Flexible-looking loops that mix aromatic and aliphatic side chains with acidic ones pose a chemical problem: a binder must bury the nonpolar groups without stranding the nearby charges. Such a site, on the UPF0173 metal-dependent hydrolase Caur_2542 of Chloroflexus aurantiacus, was the target of an antibody Fv. All structures and binding outcomes described here came from computation rather than measurement.

Target sequence: MATLGRNVTITLIGHGTFHLTTPEGRNILIDAWVDGNPVCPEPWKARVRENLAAIFVTHGHFDHIADLVDLARETGATVVCQYDMVPYLEGEGIPAAQLVGFNKGGTVTVADVRATMTTAHHSSTIYENGQIINLGTAAGYVLRFSNGFTVYHTGDTCVTMDMQIIGELYRPDLVILPIGDHFTMDPRQAAYALKLIGAKYAIPEHYGTFPILTGTPEALIEHCREFGVTTEVIALKPGESVS

Starting Fv: VH: EVQLVQSGAEVKKPGESLRISCKGSGYSFTDYYMHWVRQAPGQGLEWMGGINPRGGSTGYNQKFQGRVTISADKSISTAYLQWSSLKASDTAMYYCAKLGYDFRGPFYFDYWGQGTLVTVSS VL: AIQLTQSPSSLSASVGDRVTITCSATQKVSWMHWYLQKPGQSPQLLIYLGSNRASGVPDRFSGSGSGTDFTLKISRVEAEDVGVYYCMQAWRYPYTFGQGTKVEIK

Here is the predicted structure of the unmutated complex.
């Protein structure tokens, strides 16, 4: 198991949902598929609620927001999301005082985290009462912690040259990125994304939860060798942490 | 056209073993979970468990854990439900059902097999 | 396990009647699915994700509800609507069905 050594703990809750403890001991969640998530370990359903300061939302698909409204109302956590999601979430019962909406290229500070919203190339919709509701465009985040440790969460996306710009501007230490194929990057595309970004560590996500998501960490590692990528792949199981 | 075709009716005695089958066609068999649902005579539907046919991982209703084995042979697009020792209480119609999914919401059974009647009597 | 209770357990309707079937869950579920089992047939998907009609399902069928309480409605019953209607949740293991509502057409 790799050691980050930077007082940041990263736990895969399942699929695309991550829990992080910051250097100042604050708890944050990236996306919110917990209670209904078939791969989320039972103890973590309670633990994600404990002293939760913020929830960062990448986009509006079910497998990323299914438990968002409940978690936000139960915990009082600040919900950080793309601006156009705010009216929808307020209408669903999240108090306006808990909502922080912004957009690509902007930076907000929530808890001890400076979060810059990045591009991601993916749809962002919810299906409700026979209608498709547009929740804006999908997003990624560069999270800069108080001690300078920097995490780039790409969100659901294809590989894109924007990743090179993000790598150069922010020099992320660790990247969280999808490898599942079908709806996101496959492992070969993700290995190329790591080449563009240049981070020291990578945590793959968004694979295996559905049978159609065929990508594996082993295939990612193999393609990293293909491209000469030296990024260390940390394949977490649900409930497993690295710190 | 998605089709789930099950093996034929079975008449067995208590204590005998049995394996019934469900062959999927018209879709990528390994891309979707396959589940088994039981219906005792004159009764409602009861979920038994399911399998990820790509890797073979299974999940069971606790009521049936240890009573049945769910398996799949992806090379012939076929799922199986198997008993090592049947009881009279296993008399029921058994359906296979393909688990559909939509990224907007949770799982639902979009296609069902025709059913396999299993009769267990002395 | 999440228990689902349907009401009524059975009903008899004339062609053209409005029919309402309810499904109550013992815990919150985000969406409910509905199946119809016609006499002598396998169950077939009717409504998925609370309100979406499956392919080929006529618009006289509608689903609604949230939380613990869900409803299936048939605006004008037809003779072919005879059978047993089941609600189902796959929000958490074990997946569960309601006990069924038998609909007879007179």
């Amino acid at each position: 198991m790799a050691t980050l050594g930077r007082n940041v703990t990263i736990t895969l809750i399942g699929h695309g949902t991550f829990h992080l403890t910051t250097p100042e001991g604050r708890n944050i969640l990236i996306d919110a598929w917990v209670d209904g998530n078939p791969v989320c370990p039972e103890p973590w359903k309670a633990r994600v609620r404990e002293n939760l300061a913020a929830i960062f939302v990448t986009h509006g698909h079910f497998d990323h927001i299914a438990d968002l409204v409940d978690l936000a109302r139960e915990t009082g956590a600040t919900v950080v999301c793309q601006y156009d999601m705010v009216p929808y979430l307020e209408g669903e019962g999240i108090p306006a005082a808990q909502l922080v909406g912004f957009n690509k290229g902007g930076t907000v500070t929530v808890a001890d985290v400076r979060a810059t919203m990045t591009t991601a190339h993916h749809s962002s919709t919810i299906y409700e009462n026979g209608q498709i509701i547009n929740l804006g465009t999908a997003a990624g985040y560069v999270l800069r912690f108080s001690n300078g440790f920097t995490v780039y969460h790409t969100g659901d996306t294809c590989v894109t040259m924007d990743m090179q710009i993000i790598g150069e501007l922010y020099r992320p230490d660790l990247v969280i990125l999808p490898i599942g194929d079908h709806f996101t990057m496959d492992p070969r595309q993700a290995a190329y994304a790591l080449k563009l970004i240049g981070a020291k560590y990578a945590i793959p996500e968004h694979y295996g939860t559905f049978p159609i998501l065929t990508g594996t960490p082993e295939a990612l590692i193999e393609h990293c060798r293909e491209f000469g990528v030296t990024t260390e792949v940390i394949a977490l199981k649900p409930g497993e942490s690295v710190s | 056209e998605v089709q789930l075709v099950q093996s034929g009716a079975e008449v067995k005695k208590p204590g005998e073993s049995l394996r019934i089958s469900c062959k999927g066609s018209g879709y990528s068999f390994t891309d979707y979970y396959m589940h088994w649902v039981r219906q005792a005579p004159g009764q409602g539907l009861e979920w038994m468990g399911g399998i990820n046919p790509r890797g073979g991982s299974t999940g069971y209703n606790q009521k049936f854990q240890g009573r049945v084995t769910i398996s799949a042979d992806k090379s012939i697009s076929t799922a199986y439900l198997q008993w090592s020792s049947l009881k009279a209480s296993d008399t029921a119609m058994y359906y296979c059902a393909k688990l559909g999914y939509d990224f907007r919401g949770p799982f639902y059974f979009d296609y069902w097999g025709q059913g396999t009647l299993v009769t267990v009597s002395s | 396990a999440i228990q689902l209770t349907q009401s009524p357990s059975s009903l008899s309707a004339s062609v053209g009647d409005r029919v309402t079937i309810t499904c109550s869950a013992t815990q919150k579920v985000s969406w409910m699915h509905w199946y119809l089992q016609k006499p002598g047939q396998s169950p077939q998907l009717l409504i998925y994700l609370g309100s979406n009609r499956a392919s080929g399902v006529p618009d006289r069928f509608s689903g609604s509800g949230s939380g613990t309480d869900f409803t299936l409605k048939i605006s004008r019953v037809e003779a072919e609507d005879v059978g047993v209607y089941y609600c189902m949740q796959a929000w958490r293991y074990p997946y569960t069905f309601g006990q069924g509502t038998k609909v007879e057409i007179k």

Numbering is sequential along each chain and follows no antibody scheme. Residues marked heavy or light belong to the binder. Each mutant was built on and compared with the incumbent, the best design up to that point.

In the starting model, heavy D31, Y33, N52, R54, Y101 and F107 engaged the target loop from T209 to T214. Heavy P106 and light W31 lay against target F62, while heavy R104 and light N52 met target Y127. Light W91 and R92 contacted target A66 and D35, respectively.

## Mutant 1

On the matter of heavy R54S and K98R, predicted binding suffered. Heavy R54 had hydrogen-bonded to the backbone of target P211 and rested against T214, whereas serine kept no stable contact. Heavy position 98 made no lasting contact with either side chain, and heavy F103 gained one with target Y127. Losing the arginine's reach was a plausible cause, although the substitutions were not separated.

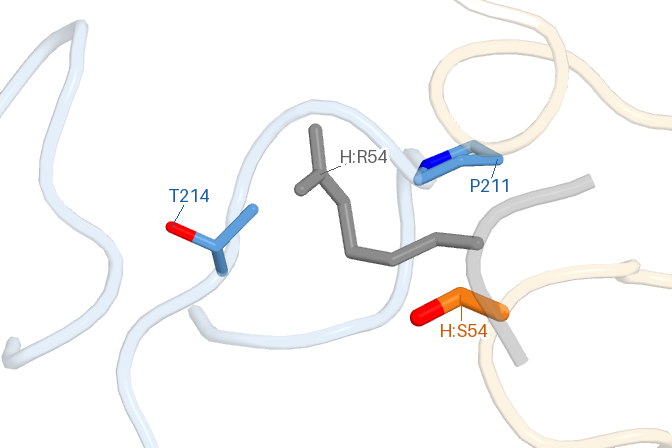
Heavy R54S beside target P211 and T214, with the old side chain in gray, the new one in orange and target residues in blue. Only one of the repeated predictions is pictured each time, with dashes for its possible hydrogen bonds; only those that persist from model to model count as bonds in the text.

## Mutant 2

With heavy T30V, D31I, R104F and G105V applied, binding was predicted to be greatly reduced. Heavy D31 and R104 had contacted target I212 and Y127, while heavy T30 and G105 had grazed target P211 and F62. The mutant could not be placed reliably on the target, so no new contact explained why this more hydrophobic set fared poorly.

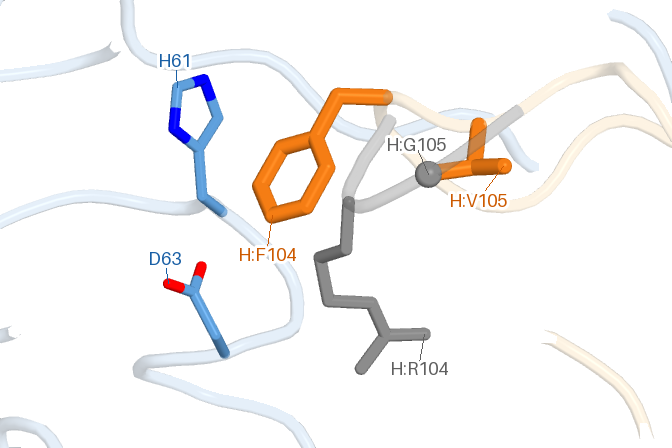
Heavy R104F and G105V near target H61 and D63, with the old binder laid onto the new pose.

## Mutant 3

Introduced together, heavy T30L, R54D, F103L and R104M and light W31F were a large setback for modelled binding. They replaced the partners of several target residues at once: heavy R54 at P211 and T214, heavy R104 at Y127, and light W31 at F62. The pose was again uncertain, and no single substitution could be blamed.

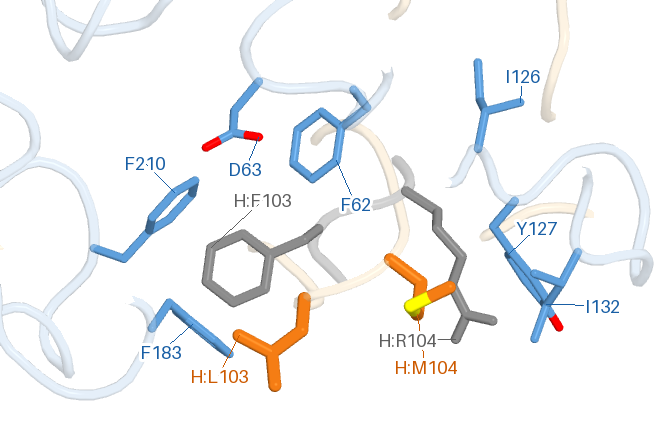
Heavy R104M and F103L among target residues including F62, Y127, F183 and F210.

## Mutant 4

Heavy R54S with light S30R and S55T left predicted binding roughly flat against the incumbent. Light S30 had made no stable contact, but arginine formed salt bridges with target E92 and E128, hydrogen-bonded to Y88 and lay against I126. Heavy S54 only brushed target P211, and light T55 stayed out of contact. The new polar interactions may have been offset by their desolvation cost or by the loss of heavy R54. The starting design remained the incumbent.

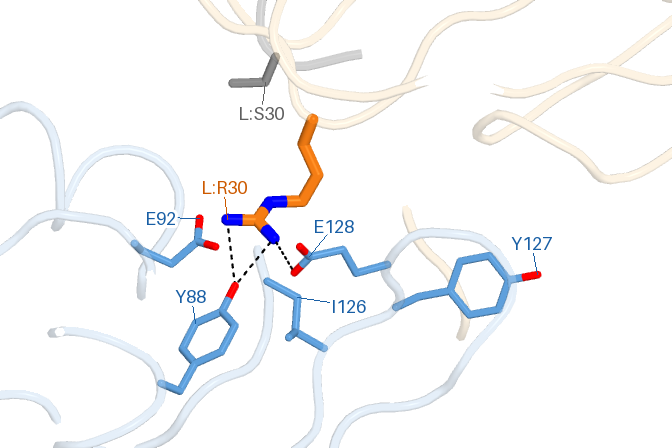
Light S30R with target Y88, E92, I126, Y127 and E128.

## Mutant 5

For the binder carrying heavy R54S, G59Y and K98R with light S30K and S55T, predicted association was strongly favored over the incumbent. Light K30 gained packing against target A66. Heavy S54 lay against target P211 without the former hydrogen bond, heavy Y59 newly grazed target V39, and heavy R98 and light T55 remained unengaged. Elsewhere, heavy F103 met target Y127, heavy F107 met P38 and light W91 met D35, while light W31 left F62.

Only heavy G59Y and light S30K had not appeared before, but neither was isolated, and the gain may have reflected a better overall fit. All five substitutions were carried forward.

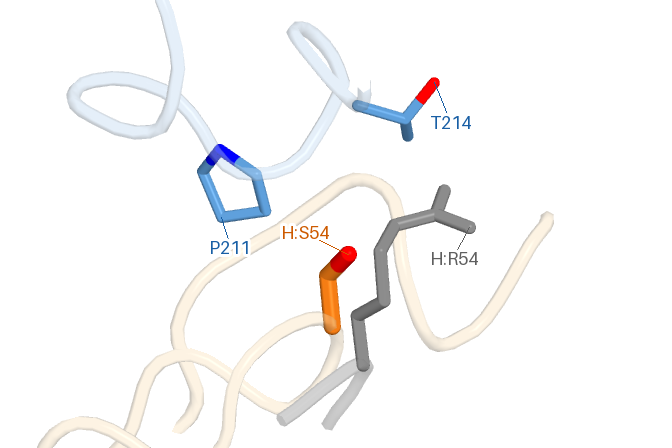
Heavy R54S beside target P211 and T214.

## Mutant 6

Modelled next were heavy T30L, R104V and G105L, which appeared to impair binding severely. Heavy position 104 exchanged target Y127 for F183, heavy L105 pressed against F62, which glycine had only skimmed, and heavy L30 remained marginal. The pose shifted, and despite gains by heavy Y33 and Y59, heavy D31, P106 and F107 lost target I212, F62 and P38, respectively. Leucine has more bulk and less backbone freedom than glycine, and may have disturbed the fit of CDR-H3.

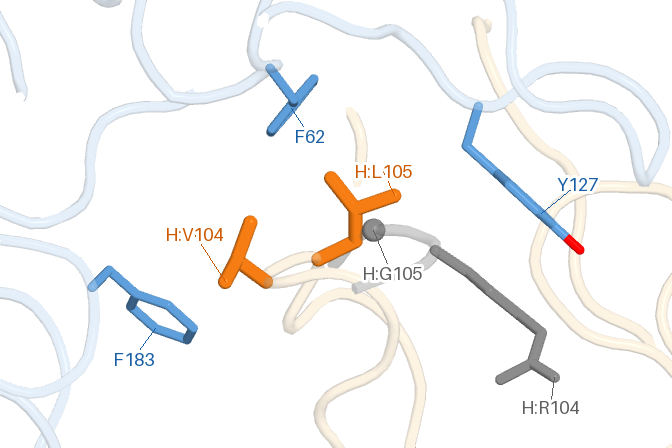
Heavy R104V and G105L near target F62, Y127 and F183, with the old binder laid onto the new pose.

## Mutant 7

As for heavy Y59G and L99F, predicted binding suffered slightly. Glycine gave up the tyrosine's glancing contact with target V39, and heavy F99, like the leucine, had no stable partner. Light W31 regained target F62. The small penalty suggested that heavy Y59 alone had not accounted for the large gain in mutant 5.

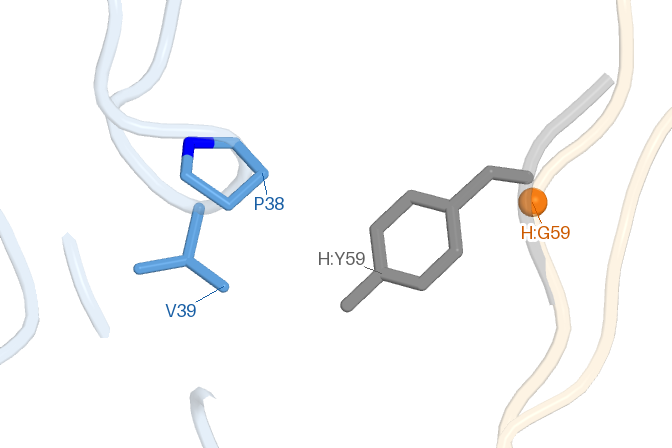
Heavy Y59G beside target P38 and V39.

## Mutant 8

With heavy G50Y and Y59G applied, computed binding was sharply reduced. Where glycine had made no contact, heavy Y50 lay against target P38 and hydrogen-bonded to its backbone. The pose moved, however: heavy Y33 traded its hydrogen bond to target T209 and its packing against P211 for contact with P38, and heavy D31 slid from I212 to P211. The added ring probably drew the binder away from a more valuable arrangement.

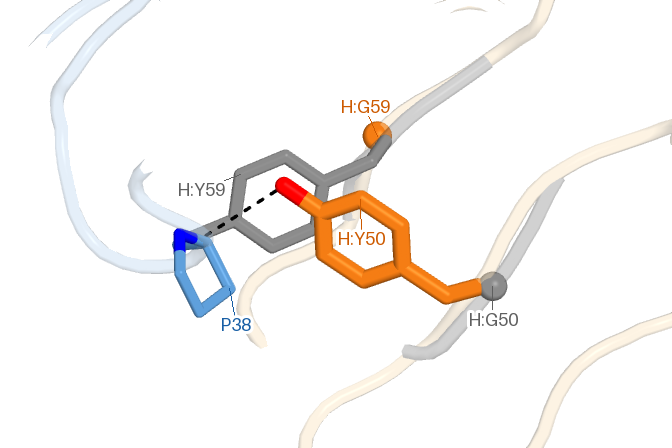
Heavy G50Y and Y59G near target P38, with the old binder laid onto the new pose.

## Mutant 9

Introduced into the incumbent, heavy S57E and Y59N were an essentially neutral change for predicted binding. Heavy position 57 remained unengaged, and heavy position 59 swapped a faint contact with target V39 for one with P38. An aromatic ring there seemed dispensable, and mutant 5 remained the incumbent.

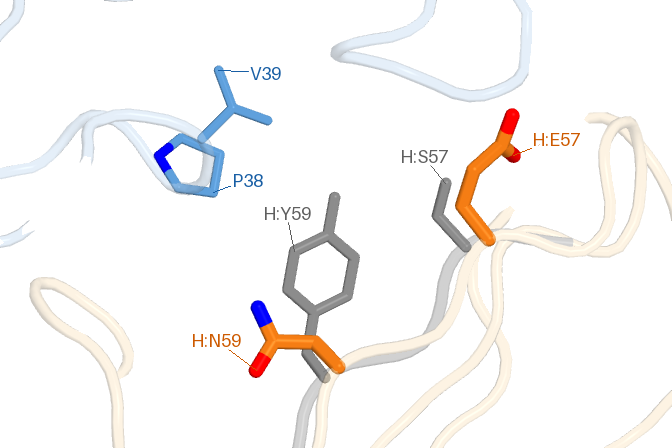
Heavy Y59N and S57E near target P38 and V39.

## Mutant 10

Heavy S57E, Y59K and L99F moved predicted binding slightly up from the incumbent. Heavy K59 skimmed target P38 instead of V39, and heavy positions 57 and 99 still held no stable contact. Light R92 gained a salt bridge with target D35, so the benefit may have been indirect. All three substitutions were carried forward.

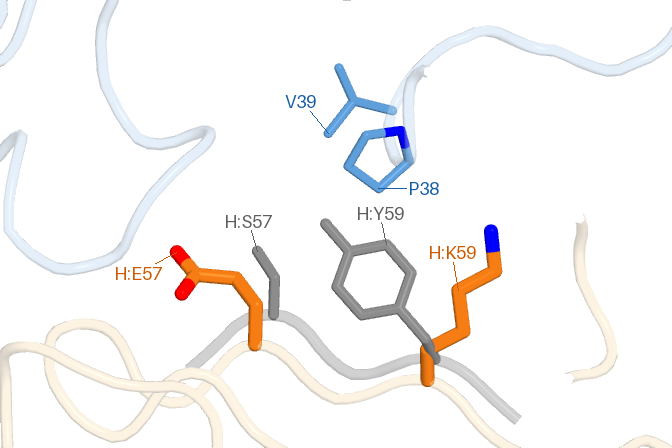
Heavy Y59K and S57E near target P38 and V39.

## Mutant 11

For the binder carrying heavy G50E, Q65K and F99L, modelled association was about on par with the incumbent. None of these positions engaged the target before or after. Heavy K59 gained a hydrogen bond to the backbone of target P38, and heavy F103 reached I132, without evident benefit. Heavy position 50 thus did not strictly require glycine, but the substitutions were not kept.

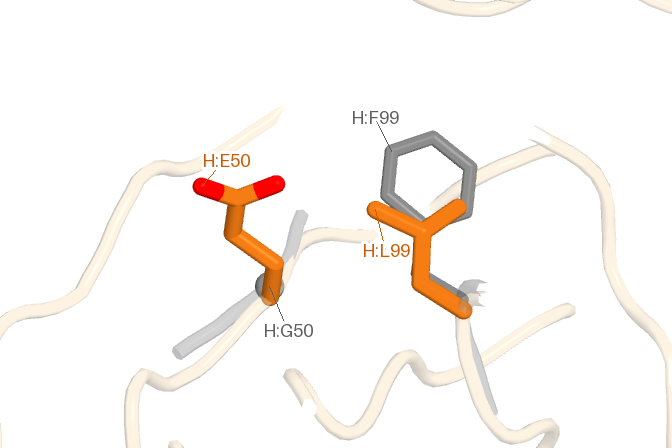
Heavy G50E and F99L, with no target residue close enough to be drawn.

## Mutant 12

Modelled here were heavy Q62E, Q65K and F99L, which appeared to leave binding largely unaffected. The framework positions, heavy 62 and 65, stayed out of contact, as did heavy 99. The salt bridges from light K28 to target D70 and from light R92 to target D35 were lost, suggesting that neither was decisive. Mutant 10 remained the incumbent.

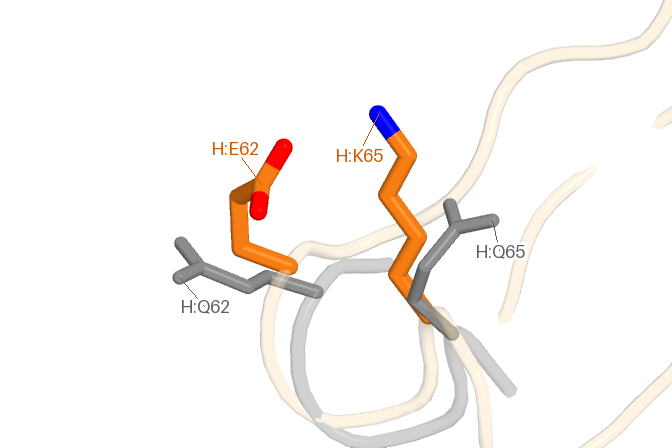
Heavy Q62E and Q65K, with no target residue near enough to be shown.

## Mutant 13

In the case of heavy F99L and light L49Y, predicted binding suffered. Light Y49 reached target Y127, which the leucine had not held, while heavy position 99 stayed unengaged. The pose shifted: heavy F103 moved from target Y127 to F183, heavy P106 lost F62, and heavy Y101 replaced D31 at target I212. Heavy K59 also approached the like charge of target K45. Because heavy F99L had appeared in two neutral mutants, crowding by the tyrosine was the likelier cause.

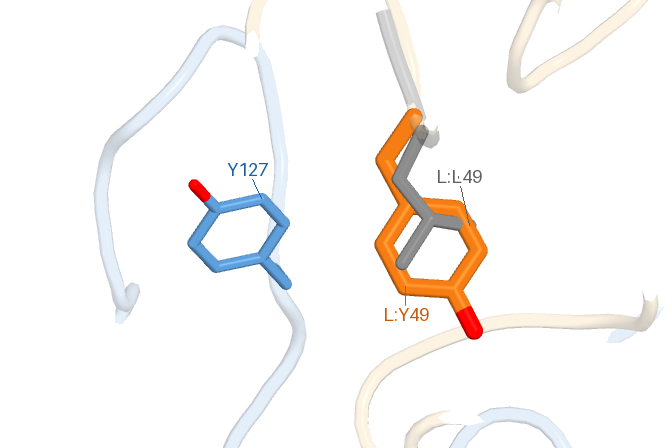
Light L49Y beside target Y127, with the old binder laid onto the new pose.

## Mutant 14

With heavy S54Y and G55S applied, binding was predicted to be enhanced. Heavy S54 had only grazed target P211 and T214 in the incumbent, whereas tyrosine packed against T214, as the original arginine had. Heavy position 55 remained unengaged. The ring probably covered surface beyond the reach of serine, although it was not tested alone. Both substitutions were kept.

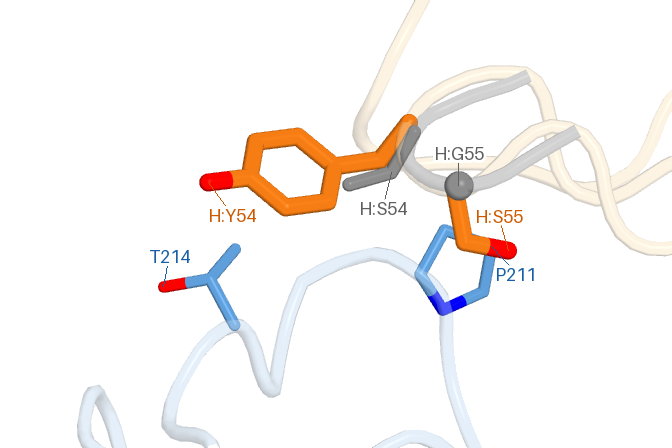
Heavy S54Y and G55S beside target P211 and T214.

## The resulting design

Mutant 14 was the best design overall, with a confidently modelled interface and far better predicted binding than the start. It carried heavy R54Y, G55S, S57E, G59K, K98R and L99F, and light S30K and S55T.

Final Fv: VH: EVQLVQSGAEVKKPGESLRISCKGSGYSFTDYYMHWVRQAPGQGLEWMGGINPYSGETKYNQKFQGRVTISADKSISTAYLQWSSLKASDTAMYYCARFGYDFRGPFYFDYWGQGTLVTVSS VL: AIQLTQSPSSLSASVGDRVTITCSATQKVKWMHWYLQKPGQSPQLLIYLGSNRATGVPDRFSGSGSGTDFTLKISRVEAEDVGVYYCMQAWRYPYTFGQGTKVEIK

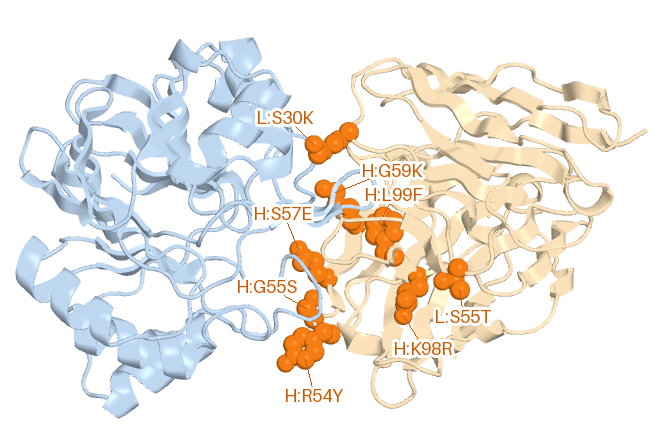
The whole final complex, with the target in pale blue, the binder in pale orange and side chains that differ from the start as orange spheres.

The predictions favored a largely aromatic hold on the target loop from T209 to T214. Heavy Y33 hydrogen-bonded to the T209 backbone, heavy Y101 and F107 covered F210, and heavy N52 and D31 lay against P211 and I212. A side chain large enough to reach target T214, such as tyrosine, appeared to suit heavy position 54. They also favored keeping the CDR-H3 tip, with heavy F103 and R104 on target Y127, glycine at heavy 105, and heavy P106 on target F62.

On the light chain, the favored design placed K30 and W91 against target A66, and basic K28 and R92 opposite target D70, D35 and E42, although individual salt bridges seemed to matter little. Heavy position 59 tolerated varied side chains. The predictions disfavored sets of hydrophobic substitutions spanning CDR-H1 and the CDR-H3 tip, as well as mutants with tyrosine at heavy 50 or light 49, whose new contacts came with a shifted pose and the loss of existing ones.